# A minibinder on the helical face of an anti-anti-sigma factor

The surface this binder covers is mostly helical, a stretch of leucine, isoleucine and alanine mixed with small polar side chains, a histidine and a few charges. It belongs to the anti-anti-sigma regulatory factor of Loktanella salsilacus, and the binder has 72 residues. All structures here are predicted, and every binding outcome is computed from them rather than measured.

Target: MTRVVQLPEKLDTSAASKLLIDISANRGEPLVLDASCVRKIGALCGHILISTILTWRNDGQNLKLRDFEGIANDLTLLGLSEKFEIKDAHL

Starting binder: SEEEKKEVLKEFRELFAIMPKVKDPELLKNMFDLALVIFKEAAEILGFSDEQKKEFFKMREEAKQKAIEANQ

Predicted starting complex, target first:
């Protein structure tokens, strides 16, 4: 019973409200964030996703970031790449 | 640059505008904490003035109050 949130093609400001709803609906459960269709990410949605990583870690629940390599350049340009790496390496 | 600092403050303004929509208290707390971390990093790199720092903290405080009211 793996919960999956399918992220939209554009994770821009207009997507932020739905993203928050989808994430909150799965709070307390193992979750997969599927970025296979994502082509762009903005600063606001990036902030939401990093905060989500921290929230799941504090819960002790598994959060998997699936297929995020397609937006790695966007995350680097936003200065967020290191914060996305917090999820696994040194917790 | 002054253009980079203005863009950063604009991005925070957009971020703080969405905080009242966050219903999960722990997620909301982490979003506010992360905003402070990112701002402090940007201020050190870009050299924000005292007035720009006051603007950020004013926005953050207003967003906290609005989020409290929205979650009542």

In the starting model, the binder's first helix lays L15 and I18 against target L44, and the following loop places V22 by target L20 and D24 by target R27. The second helix runs past target T55, S51 and H47 to K83. Each mutant is built on the current lead and compared with it, beginning with this design.

## E14S

If the binder takes on E14S, its engagement with the target will likely be preserved. E14, on the first helix, only grazes target T13 and L44, and serine still brushes L44. The glutamate seems to contribute little, and the change is not kept.

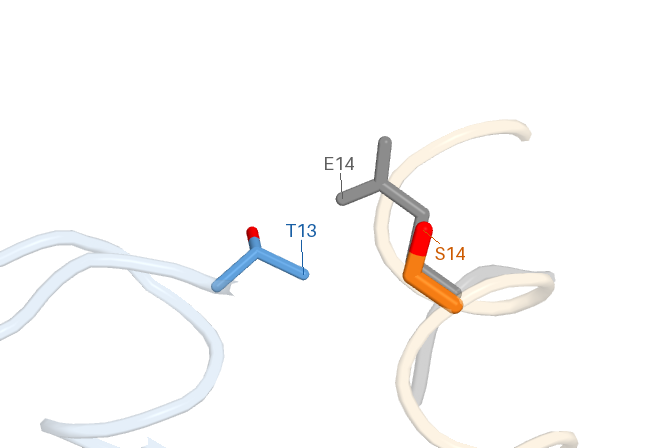
E14S near target T13, with the old side chain gray, the new one orange and target residues blue, as in all close-ups. Each close-up shows one of several predicted models, with close polar atoms joined by dashes; a bond that most other predictions lack is treated as absent in the text.

## I18M and I38K

I18M with I38K is a probable wash. On the first helix, methionine keeps the isoleucine's contacts with target L20 and L44 but misses A16. On the second, K38 leaves target K83 and hydrogen-bonds to H47, while binder L34 and E41 also let go of K83. Gains and losses may cancel, and the lead stands.

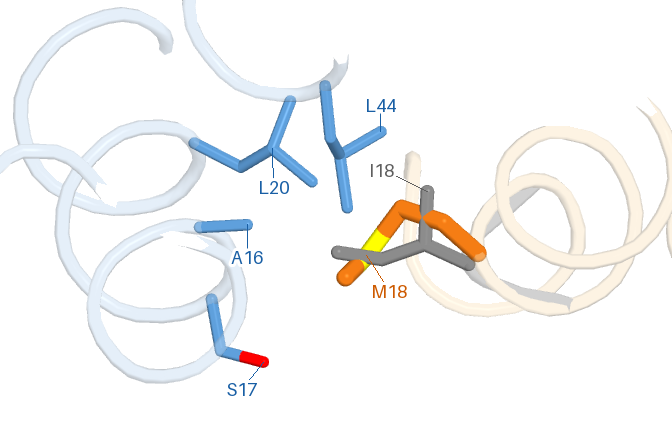
I18M with target A16, S17, L20 and L44.

## K21L and E41A

The binder carrying K21L and E41A is predicted to associate less well than the current lead. Neither new side chain can replace the polar link it removes, the hydrogen bond from K21 to target S17 or the salt bridge from E41 to target K83. Binder I18 also trades target A16 for I48, and L34 loses K83. Either change could be responsible, and both are dropped.

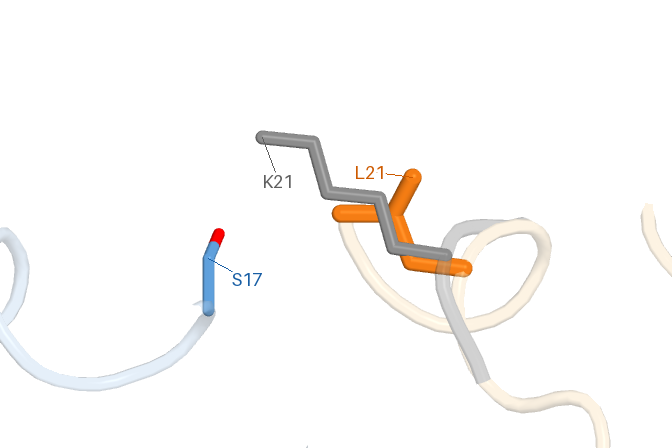
K21L beside target S17.

## D24N and L34M

With D24N and L34M, engagement will likely be impaired. Neutral asparagine gives up the loop's salt bridge to target R27. Position 34, mid-way along the second helix, leaves target H47, I50 and K83 for L20, T52 and T55, because the whole binder docks differently. I cannot say which change drives that move, and neither is kept.

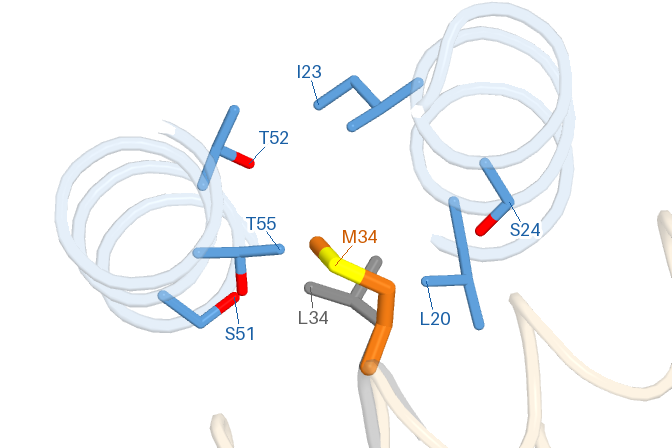
L34M with target L20, I23, S24, S51, T52 and T55, the old binder superposed on the new pose.

## L27R

L27R brings a probable large impairment. Binder L27, early in the second helix, rests against target S51. With arginine there the binder lies in another orientation, and the new side chain only skims target S24 and A25. A long, charged residue presumably cannot fit where the leucine sat, so leucine stays.

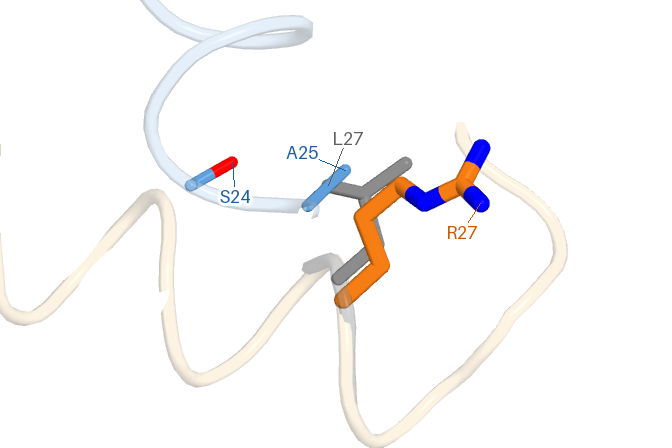
L27R near target S24 and A25, the old binder superposed on the new pose.

## N30L and L34W

For the mutant with N30L and L34W, modelled association is strongly disfavored. Leucine cannot make the hydrogen bond from binder N30 to target T55. The binder again relocates, with W34 leaving target H47, I50 and K83 for L20, I23, T52, T55 and W56. Broad contact at another site evidently does not compensate, and the pair is discarded without separating their effects.

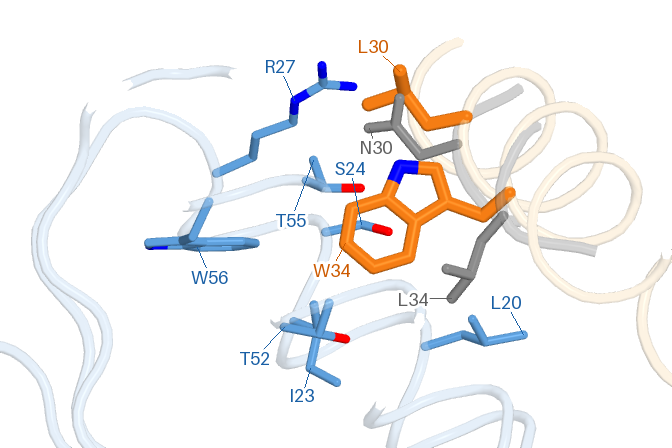
L34W and N30L with target L20, I23, S24, R27, T52, T55 and W56, the old binder superposed on the new pose.

## V22F

If the loop takes on V22F, engagement will likely be much weaker. Phenylalanine still meets target L20, as valine did, but the binder shifts. Its I18 loses target A16 and L44, while its I38 picks up H47. I suspect the ring props the first helix away from its hydrophobic patch. Valine is retained.

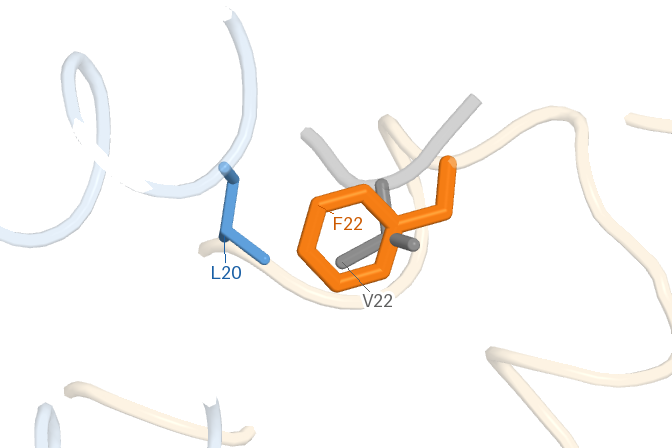
V22F against target L20.

## E41Y

E41Y is a probable impairment. Tyrosine lies along target K83 and hydrogen-bonds to target E85, but the salt bridge goes, as does binder L34's contact with K83. Both mutants that replace E41 fare worse, which suggests that a negative charge suits this end of the second helix in the starting design. The lead is unchanged.

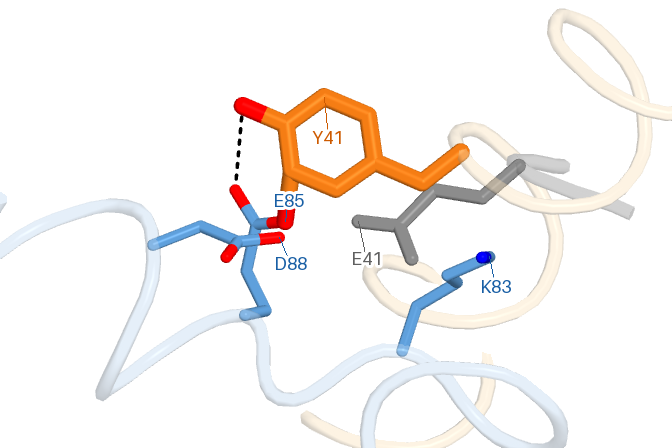
E41Y with target K83, E85 and D88.

## L27P and E41A

The binder carrying L27P and E41A is predicted to fall far behind the current lead. It cannot be placed reliably on the target, so there are no new contacts to read. Proline could distort the second helix where L27 met target S51, and alanine removes the charge that paired with target K83. Both explanations are inferences, and neither change survives.

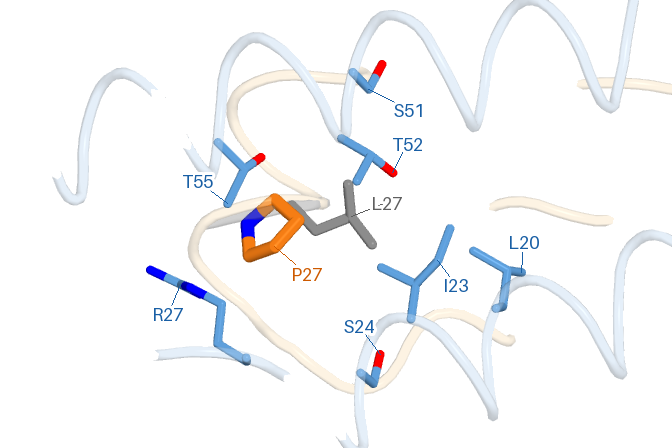
L27P laid onto the earlier design's pose, with target L20, I23, S24, R27, S51, T52 and T55.

## I18F and E26L

With I18F and E26L, engagement will likely be enhanced. F18 keeps target A16, L20 and L44 and extends to S17 and I48, plausibly filling this largely hydrophobic patch better. L26, at the start of the second helix, keeps target T55 and exchanges R27 for N58.

Binder N30 adds contact with target S51 and a hydrogen bond to N58, and binder I38 reaches target L80. Meanwhile binder L15 loses target L44, and binder D24 sits less closely against target R27. The credit belongs to the pair, and this mutant becomes the current lead.

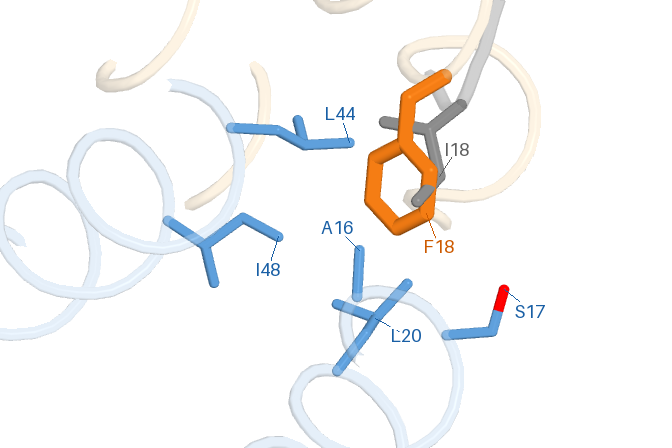
I18F among target A16, S17, L20, L44 and I48.

## K21Y

K21Y is probably neutral. At the end of the first helix, the lysine's hydrogen bond to target S17 gives way to a glancing contact with target L20, and binder L34 loses target K83. That hydrogen bond looks dispensable in this lead, but tyrosine offers no advantage and is not kept.

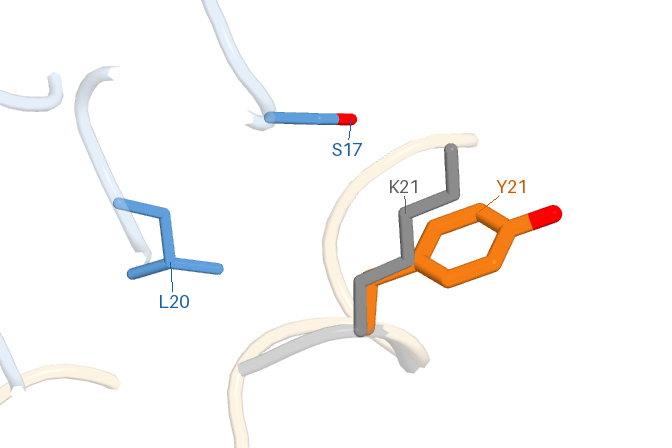
K21Y near target S17 and L20.

## I38V

For the binder carrying I38V, predicted association is favored over the current lead. The shorter side chain meets target H47 instead of L80. Binder L34 now reaches L80, and binder M31 gains target I48. Hydrogen bonds are lost from binder K21 to target S17, from N30 to target N58, and from M31 to target H47 through the backbone.

My reading is that the second helix settles into better hydrophobic packing, which outweighs the polar losses. This mutant is the new lead.

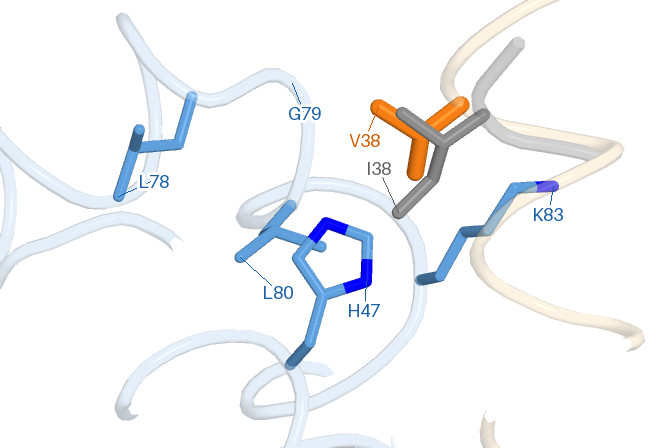
I38V with target H47, L78, G79, L80 and K83.

## E11D and F57E

If the binder takes on E11D and F57E, engagement will likely hold steady. Position 11, on the first helix, touches target A43 with either acid, and position 57, on the third, makes no lasting contact before or after. The hydrogen bonds from binder K21 to target S17 and binder N30 to target N58 return without evident benefit. Neither change is adopted.

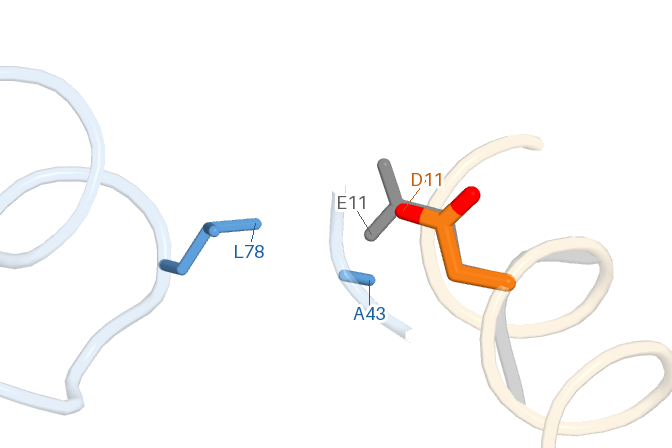
E11D near target A43 and L78.

## E11D and V37E

E11D with V37E is another probable wash. D11 again keeps target A43. On the second helix, V37 only brushes target K83, whereas glutamate lies against it and forms a salt bridge. Binder D24 also closes up on target R27. An exposed ion pair may gain little over contact with water, and the lead stands.

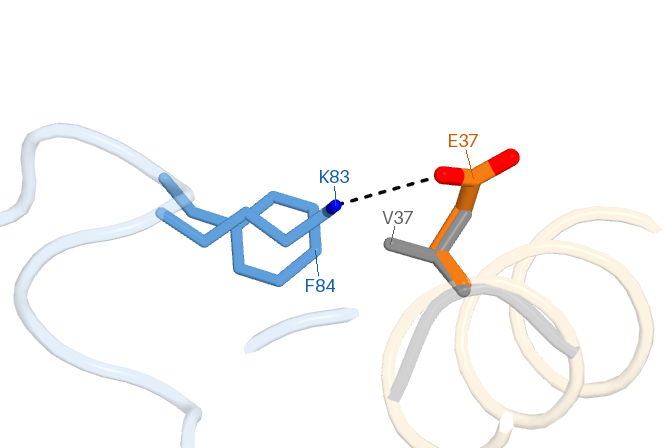
V37E beside target K83 and F84.

## E3A

The E3A mutant is predicted to bind on par with the current lead. Near the start of the first helix, neither glutamate nor alanine holds on to the target, so indifference is unsurprising. The change is left out.

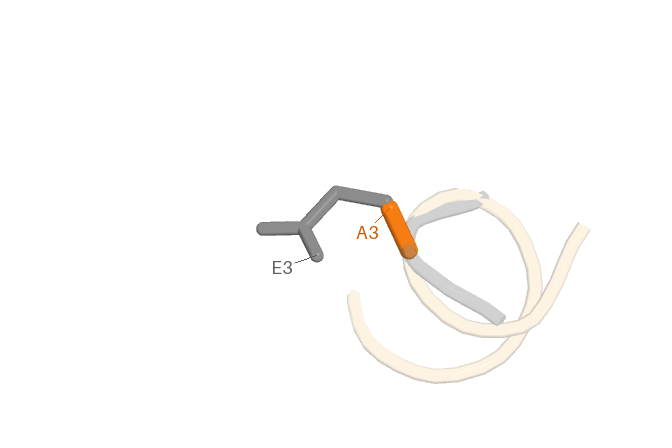
E3A, with no target residue close enough to draw.

## V37E

With V37E alone, engagement will likely be preserved. This time the glutamate merely grazes target K83, much as valine does. The salt bridge seen alongside E11D therefore looks unreliable, and the outcome is similar with or without it. Valine stays.

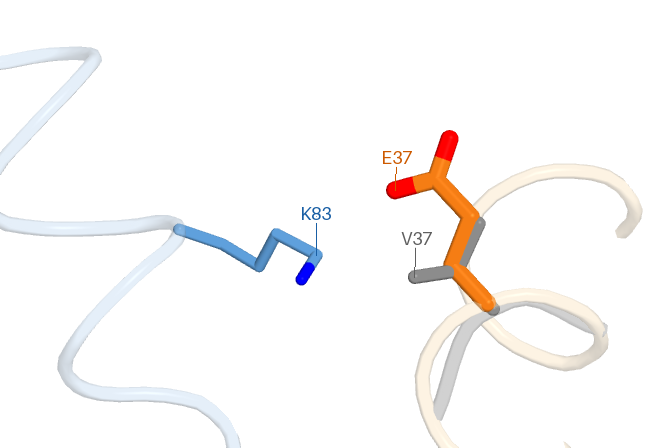
V37E near target K83.

## E11M and V37P

E11M with V37P is a probable impairment. Methionine keeps the contact with target A43, and proline loses only a faint one with target K83, so the contacts explain little. Proline may disturb the second helix right beside binder V38, though the methionine's share is untested. Both are dropped.

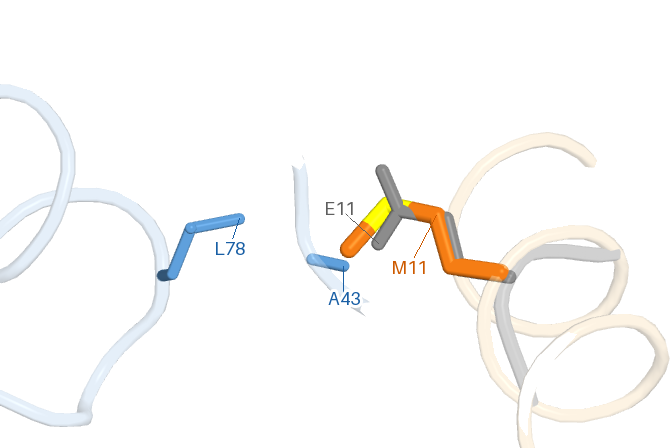
E11M near target A43 and L78.

## L34W

For the binder carrying L34W alone, predicted association is far weaker than for the current lead. Leucine nestles among target H47, I50, L80 and F84. Tryptophan keeps only I50 of these and reaches toward target L54, while binder L26 gains target R27. The ring appears too bulky for the leucine's site, which fits the poor showing of the earlier W34 mutant. Leucine is retained.

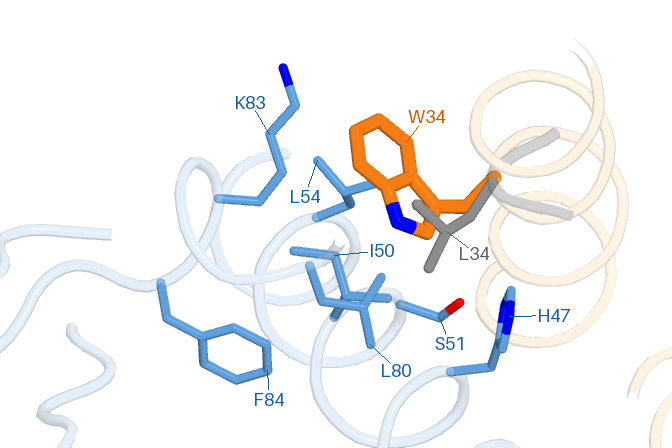
L34W with target H47, I50, S51, L54, L80, K83 and F84.

## What this target wants from a binder

The best design carries I18F, E26L and I38V. It is predicted to bind far better than the starting design, and its interface is modelled with confidence.

Final binder: SEEEKKEVLKEFRELFAFMPKVKDPLLLKNMFDLALVVFKEAAEILGFSDEQKKEFFKMREEAKQKAIEANQ

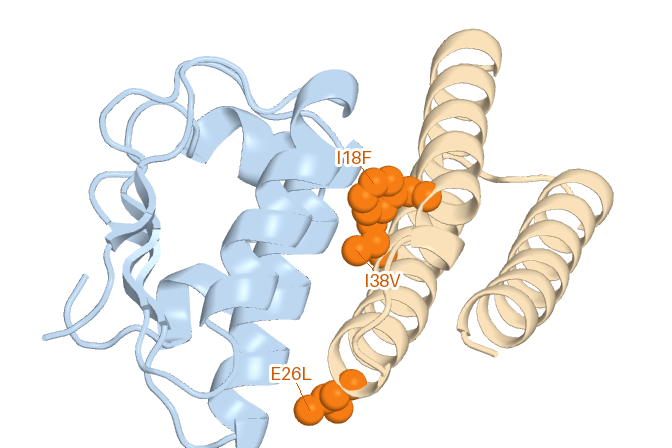
The final complex, with the target pale blue, the binder pale orange and side chains that differ from the start as orange spheres.

The predictions favor hydrophobic side chains sized to their sites. On the binder's first helix, F18 spans target A16, S17, L20, L44 and I48, although its benefit is seen only together with L26 against target T55 and N58. The loop needs something compact like V22 against target L20. Along the second helix, L27 and M31 cover target S51, L34 fits among target H47, I50, L80 and F84, and a small V38 joins binder L15 at target H47.

The polar links that persist are binder D24 to target R27 and binder N30 to target T55, though neither is tested alone. Binder E41 appears useful in the starting design, but its salt bridge is not among the final contacts. Binder positions 3, 14, 21 and 57 tolerate at least one substitution, and an acid at 37 adds no predicted benefit.

The models argue against large rings at binder positions 22 and 34, arginine at 27 and, less directly, proline in the second helix. Every mutant that moves the binder off its pose is predicted to bind worse, whatever new contacts it makes.